The starting design was a 112-residue nanobody modelled against the transcriptional activator HlyU from Phreatobacter stygius. It lay across a target helix, the neighbouring strand and the loop leading into that strand.

Target sequence: MSFLKSLFGRRAASEEAKAPDPAHALEYKGFVIRATPFKNEGQFQTAGSIEKEIDGVRQEHKFLRADRHASFEDAVTFSLSKGRQIIDEQGDRVFR

Starting design: EVQLVESGGGLVQAGGSLRLSCVASGITKPRILMAWYRQPPGNERDWVATILDDVTSYADSVKGRFTVSRDNAKNTLYLQMNSLEPEDTATYYCWDGQNRIWGQGTLVTVSS

Backbone model:
Amino acid sequence: MSFLKSLFGRRAASEEAKAPDPAHALEYKGFVIRATPFKNEGQFQTAGSIEKEIDGVRQEHKFLRADRHASFEDAVTFSLSKGRQIIDEQGDRVFR
Amino acid sequence: EVQLVESGGGLVQAGGSLRLSCVASGITKPRILMAWYRQPPGNERDWVATILDDVTSYADSVKGRFTVSRDNAKNTLYLQMNSLEPEDTATYYCWDGQNRIWGQGTLVTVSS
């Protein structure tokens, strides 16, 4: 147990790999927005998901946008803001 | 340089209330994404609440009891804590997502 953790436990310095940072998610109007920007050609592209439980069933809508950002932190903020905009425009229809 | 200073912590009895403040100085970027975290004695730092612009989100353990707000004219983020419980005892930290900085923390102790 600890031996295998030691081999992969070197990643203990990258605690983010174990769980998403809660500050990269946002509850809004009964939805959960998650920012999942990714590195693309040296920049970070806006991307995320919108989730909601409707009638006991988890619904998910993934979104991706063309805009890219020099910093990961900006990409997180823009991804959350985009998710909010989508929810404001579509509501539950985002899943249909 | 950007600095965050928390204040308002102290000793309070269970059921009581406190309001924490986080005052920012040296801001060079819009403060769109900010958060409160807390570190109970002997434990890891836990997320408490996030504010994105005017939208707030809370950890389940504090929903209905804690409220985040801010005053942009004063560069201040607030955490209103009501119906406090001994389990809320922790050092509370303010976090700025755009500047990736933490405050020094303010201690809240809730006695039974």
């Amino acid at each position: 147990m600890s031996f295998l953790k030691s081999l992969f436990g070197r990643r203990a310095a990258s605690e983010e790999a174990k769980a998403p940072d809660p500050a990269h998610a946002l509850e809004y109007k009964g939805f959960v927005i998650r920012a999942t920007p990714f590195k693309n050609e040296g920049q970070f592209q806006t991307a995320g998901s919108i989730e909601k439980e409707i009638d006991g069933v988890r619904q998910e809508h993934k979104f991706l946008r063309a805009d890219r950002h020099a910093s990961f932190e900006d990409a997180v903020t823009f991804s959350l803001s985009k998710g909010r905009q989508i929810i404001d425009e579509q509501g539950d229809r985002v899943f249909r | 340089e950007v600095q965050l200073v928390e204040s308002g912590g102290g000793l309070v009895q269970a059921g009581g209330s406190l309001r924490l403040s986080c005052v920012a100085s040296g801001i060079t970027k819009p403060r769109i994404l900010m958060a409160w975290y807390r570190q109970p004695p002997g434990n890891e730092r836990d997320w408490v609440a996030t504010i994105l612009d005017d939208v707030t989100s809370y950890a389940d353990s504090v929903k209905g009891r804690f409220t985040v707000s801010r005053d942009n004219a004063k560069n201040t983020l607030y955490l209103q804590m009501n119906s406090l419980e001994p389990e809320d005892t922790a050092t509370y930290y303010c976090w700025d997502g755009q500047n990736r900085i933490w405050g020094q923390g303010t201690l809240v102790t809730v006695s039974s």

All structures and outcomes here were computed, and none was tested by experiment. Residues are numbered sequentially along each chain, without an antibody numbering scheme, and every edit refers to the binder.

In CDR1, I32 and L33 rested on the target helix at T77 and L80. In CDR2, L52 and V55 covered target L26, with L52 also reaching target L80 and V55 reaching target Y28 and R84. Binder D53 and D54 formed salt bridges with that arginine, while S57 hydrogen-bonded to the backbone of target E27. In CDR3, W95 lay against target A23, Q98 hydrogen-bonded to target T77, and R100 paired with target E73. From the framework, Y37 and W47 met the target loop at D21 and P22, and both K63 and the like-charged D60 sat near target E27.

With Q98N installed in CDR3, the first candidate was predicted to be a superior binder, and it became the running best. Asparagine kept the amide on a shorter side chain and still hydrogen-bonded to target T77. Elsewhere, binder D53 lost its salt bridge with target R84, so the contacts do not account for the gain.

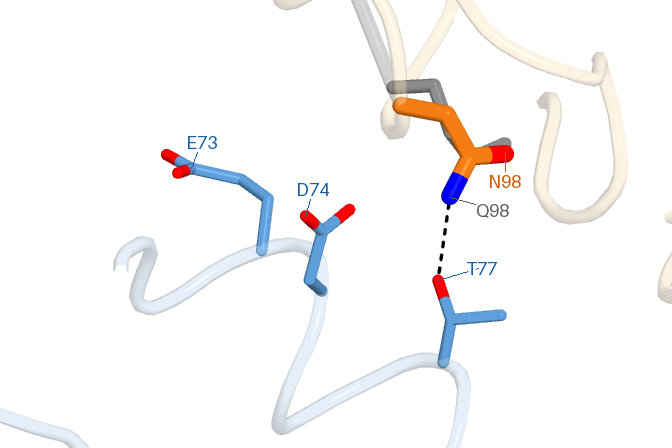
Q98N near target E73, D74 and T77, with the old side chain in gray, the new one in orange and target residues in blue. Here and below, any dashes link polar atoms that lie close in one sampled model; a bond that most other predictions lack is treated as absent in the text.

Under the D54Q variant, the modelled interaction with the target was strongly disfavoured. The CDR2 aspartate had formed a salt bridge with target R84, whereas the neutral glutamine found no lasting partner. Binder S57 gained some packing against target E27, but with D53 already disengaged, the arginine had probably lost its remaining counter-charge.

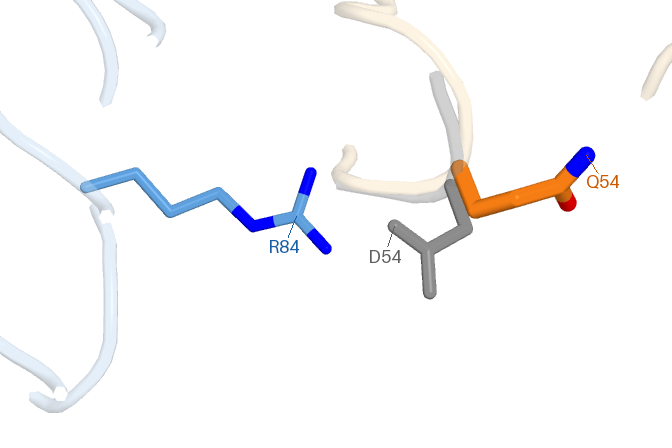
D54Q beside target R84.

Predicted affinity after L52S/D54Q stood far below that of the running best. The candidate could not be placed reliably on the target. Serine removed most of a side chain that had bridged target L26 and L80, but D54Q had been very costly alone, so the serine's share is unknown.

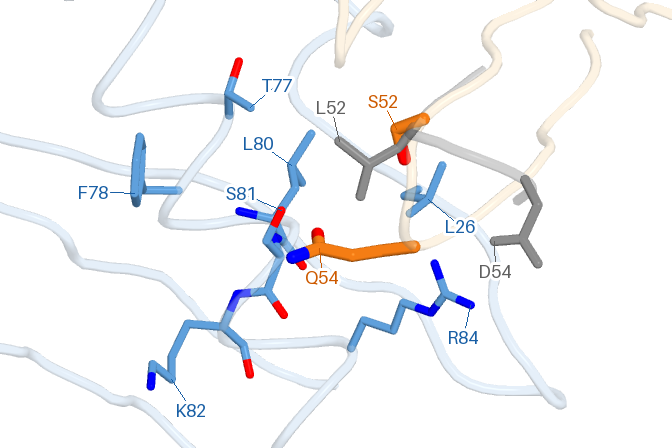
L52S/D54Q laid onto the earlier design's pose, near target L26, L80 and R84.

With N98Y introduced, the computed affinity of the binder for the target fell sharply. Asparagine had hydrogen-bonded to target T77, and the tyrosine version had no dependable binding position. Since both amides had been accommodated here, a large, rigid ring may simply not fit against this part of the helix.

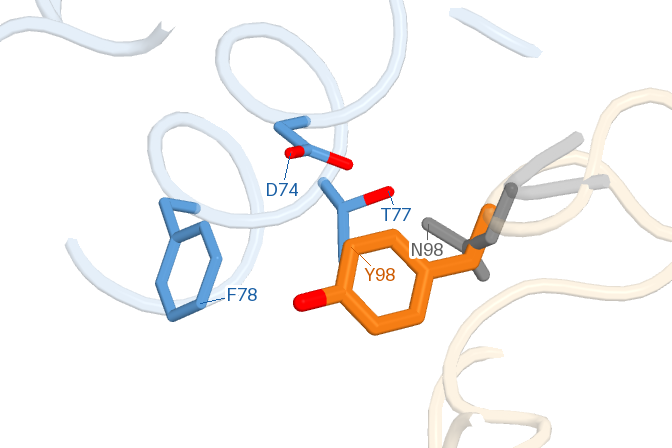
N98Y with target D74, T77 and F78.

The candidate carrying T50A/G97H was predicted to be a much inferior binder. In CDR2, T50 had only grazed target A23 and L26, and alanine made no consistent contact. In CDR3, G97 had skimmed target E73, while histidine hydrogen-bonded to its backbone and lay against target E73 and V76. However, binder K29 lost a salt bridge with target D74, L33 came off target L80, and V55 came off target L26. The new contacts seem to have been outweighed by these losses, though neither edit can be singled out.

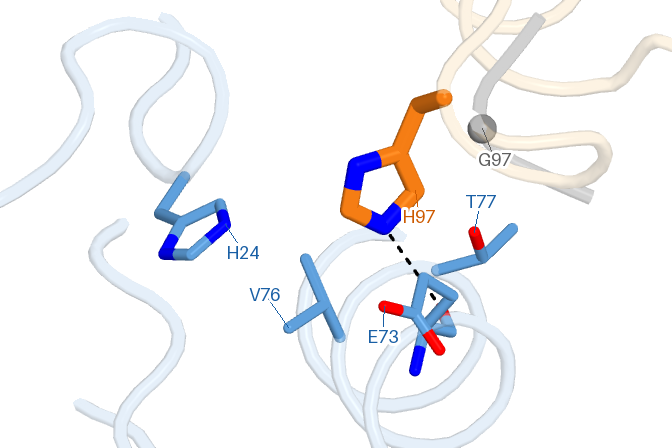
G97H among target H24, E73, V76 and T77.

Under L52D, interaction with the target was computed to be heavily disfavoured. The model no longer settled on a trustworthy pose. The leucine had sat against target L26 and L80, and a carboxylate in its place would probably have to shed water with no charged partner to compensate.

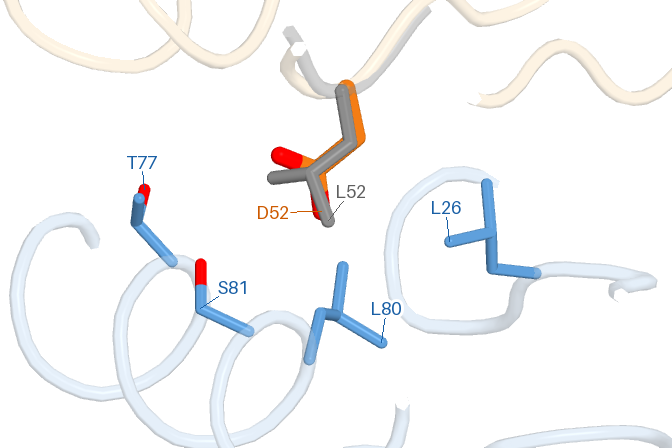
L52D laid onto the earlier design's pose, with target L26, T77, L80 and S81.

Affinity after K29P was expected to lie far below that of the running best. The CDR1 lysine had formed a salt bridge with target D74, and proline held no contact. Binder D53 regained its bridge to target R84, which was not enough. The lost charge may be responsible, but proline also restricts the backbone and could have reshaped the loop.

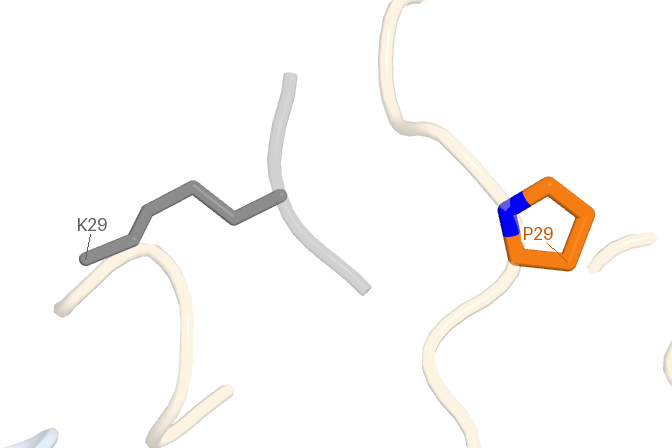
K29P, with the old binder laid onto the new pose and no target residue close enough to be drawn.

With G97V/N98Q introduced, predicted affinity rose, and this candidate became the running best. Valine lay against target E73, which glycine had hardly reached. The restored glutamine hydrogen-bonded to target D74 and rested on target T77, instead of hydrogen-bonding to the threonine as asparagine had. Binder D53 also recovered its salt bridge with target R84. Because N98Q undid the first edit, only G97V was carried forward relative to the start. A compact nonpolar side chain plausibly filled space beside the glutamate's carbon chain and steadied CDR3.

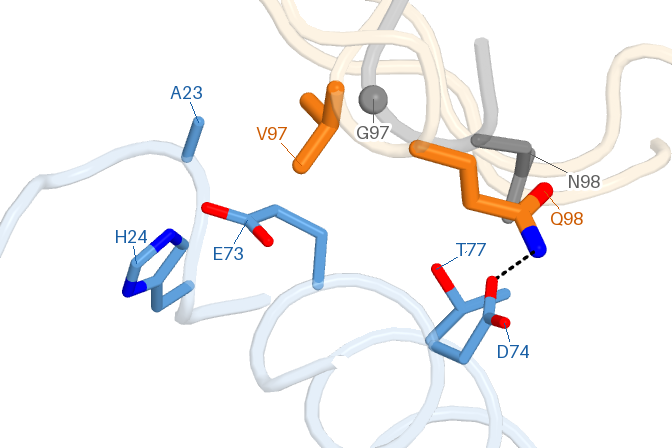
G97V/N98Q near target E73, D74 and T77.

With L33I installed, the model indicated a far weaker binder. In the running best, this CDR1 leucine touched both T77 and L80 of the target, whereas isoleucine kept only T77. The two side chains are the same size, but isoleucine branches closer to the backbone, so shape and reach toward target L80 appear to matter as well as hydrophobicity.

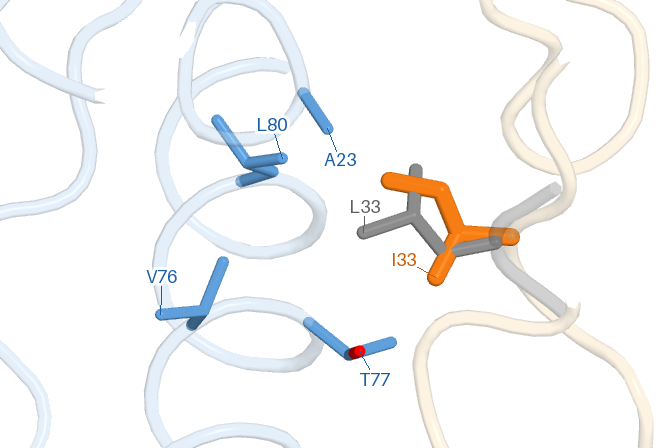
L33I with target A23, V76, T77 and L80.

The T50Y variant was predicted to disfavour the interaction severely. Threonine had made only glancing contact with target P22, A23 and L26, and with tyrosine the placement of the binder became uncertain. Light contact evidently did not mean spare room, and the ring was probably too large for the gap.

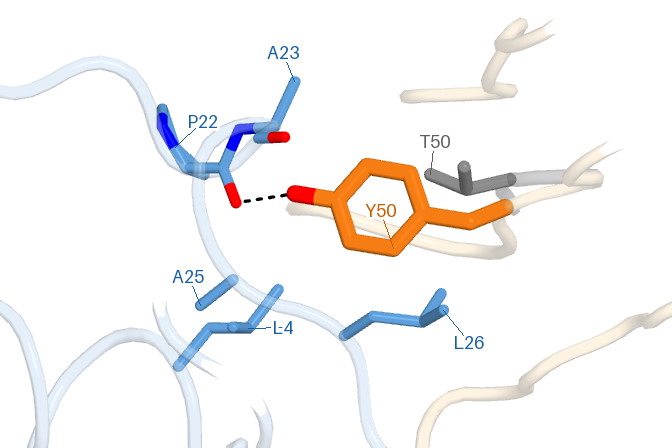
T50Y near target P22, A23 and L26.

Computed affinity after V97R/R100G stood far beneath that of the running best. The new R97 formed a salt bridge with target E73 and a hydrogen bond to target H24, in place of the valine's packing on E73. Glycine gave up both the packing and the salt bridge that R100 had made with that glutamate, and binder Q98 lifted off target T77. Moving the positive charge thus preserved an ion pair but seemingly sacrificed close fit, with the two edits' shares unresolved.

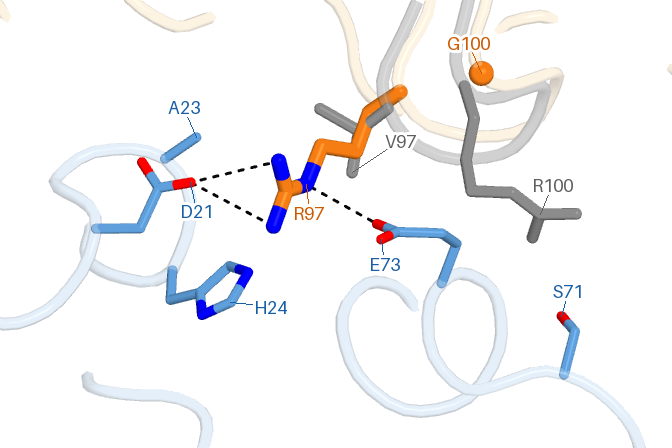
V97R/R100G near target H24, S71 and E73.

Once L52I/D54E was introduced, modelled affinity dropped steeply. Isoleucine retained the leucine's contacts with target L26 and L80 and added target T77. Glutamate kept the negative charge but only brushed target R84, where aspartate had formed a salt bridge. The lost bridge or a poorer fit of the isoleucine could be responsible, and this candidate alone could not separate them.

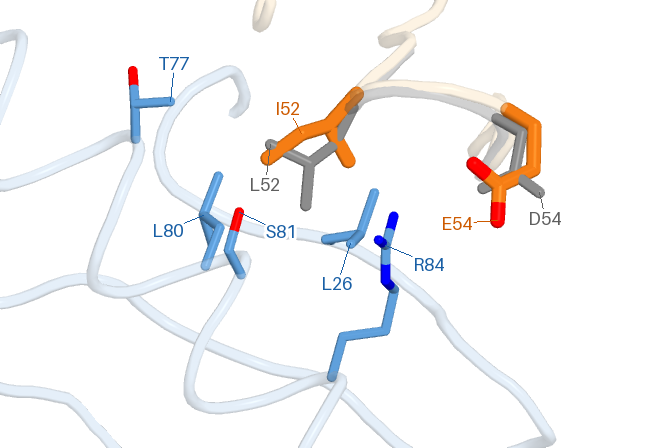
L52I/D54E with target L26, T77, L80 and R84.

With L33K/L52F installed, the binder was predicted to be far inferior. No credible pose emerged. Both leucines had converged on target L80, with L33 also on target T77 and L52 on target L26. Lysine brought a charge to this largely nonpolar patch and phenylalanine brought extra bulk, and either might have disrupted it.

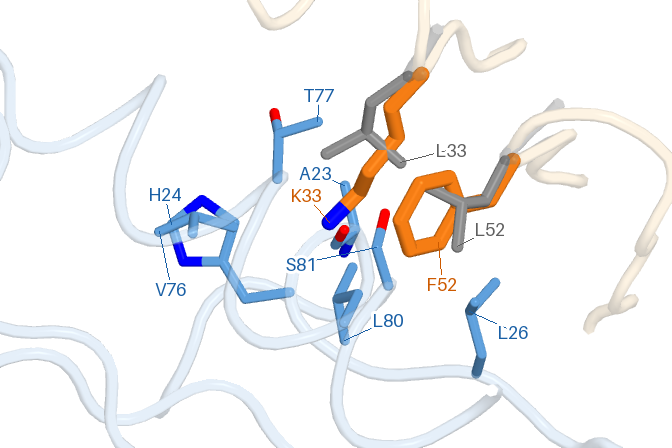
L33K/L52F laid onto the earlier design's pose, near target L26, T77 and L80.

Under L33D/V55I, the predicted interaction was again strongly disfavoured. The model could not position the binder with any certainty. L33 had covered target T77 and L80, and V55 had covered target L26, Y28 and R84. Given the sensitivity seen with L33I, the charged aspartate is the likelier cause, but V55I was not examined separately.

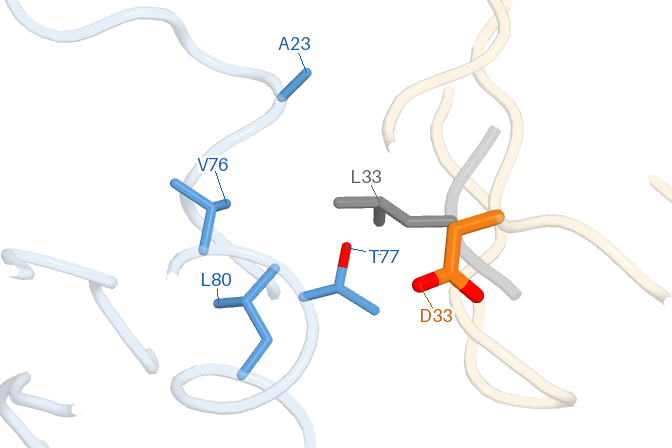
L33D laid onto the earlier design's pose, with target A23, V76, T77 and L80.

Affinity after D53W was computed to stand below that of the running best. Tryptophan exchanged the salt bridge to target R84 for marginal contact with target S81 and R84, while binder D60 gained a hydrogen bond to target S2. The penalty was milder than for D54Q, perhaps because D54 was still there to pair with the arginine.

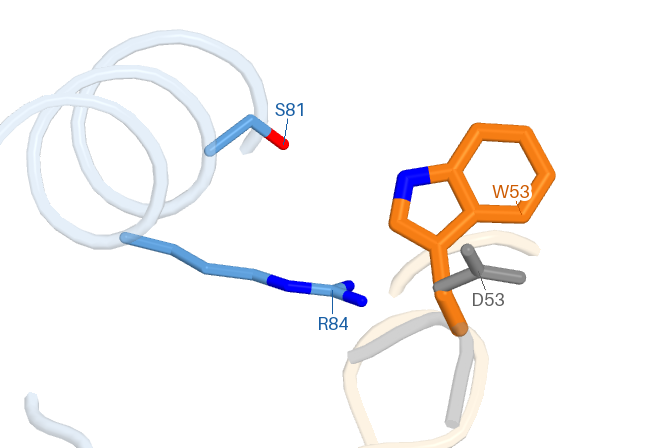
D53W beside target S81 and R84.

With S57D introduced, predicted affinity held about steady, and the running best was retained. Like serine, the CDR2 aspartate lay against target L26 and hydrogen-bonded to the backbone of target E27. It added packing on that glutamate but also put like charges close together. The two effects may have cancelled while the backbone hydrogen bond persisted.

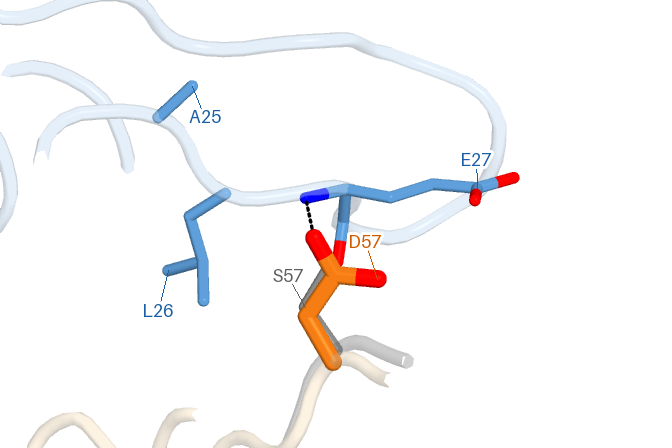
S57D along target A25, L26 and E27.

With D54E/R100Y installed, the model gave a roughly equivalent binder, and the edits were not carried forward. E54 again only brushed target R84, and Y100 kept the packing on target E73 without arginine's salt bridge. Binder W95 gained contact with target D21 and A23, while V97 lost its hold on target E73. Neither salt bridge was therefore indispensable in this combination, and a nearby negative charge at position 54 may suffice. That casts suspicion on L52I in the earlier L52I/D54E candidate, although R100Y could have masked a cost here.

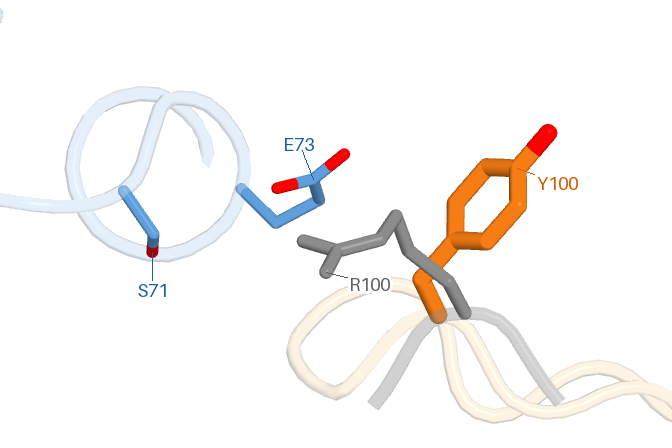
R100Y beside target S71 and E73.

The best design overall was the G97V/N98Q candidate. It had a confidently modelled interface and was predicted to bind far better than the starting design. Since the two differed only by G97V, that gain can be assigned to the valine.

Final design: EVQLVESGGGLVQAGGSLRLSCVASGITKPRILMAWYRQPPGNERDWVATILDDVTSYADSVKGRFTVSRDNAKNTLYLQMNSLEPEDTATYYCWDVQNRIWGQGTLVTVSS

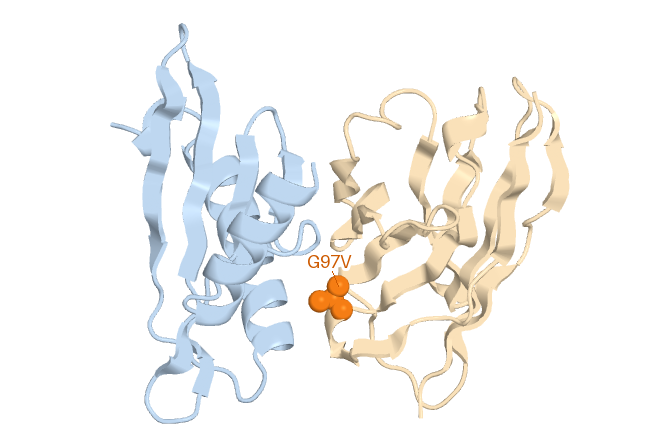
The whole final complex, with the target in pale blue, the binder in pale orange and the side chain that differs from the start as orange spheres.

The predictions favoured a closely fitted nonpolar core over target L26, T77 and L80, supplied by binder L33 and L52 and flanked by I32 and V55. Every candidate that replaced either leucine fared far worse, although only L33I and L52D were tested alone. Beside target R84, they favoured acidic residues at binder positions 53 and 54, with aspartate giving the direct salt bridges. At the other end of the helix, they favoured valine at binder position 97 against target E73, and an amide at 98 near target D74 and T77.

There was more latitude at binder position 57, where serine or aspartate could hydrogen-bond to the backbone of target E27, and at 100, where tyrosine could stand in for arginine, at least alongside D54E. The framework contacts from Y37, W47 and K63 persisted but were never varied. The predictions argued against large rings at binder positions 50, 53 and 98, proline at 29, neutralising 54, and placing charge in the leucine core. New contacts offered no predicted benefit when the established packing was lost to make them.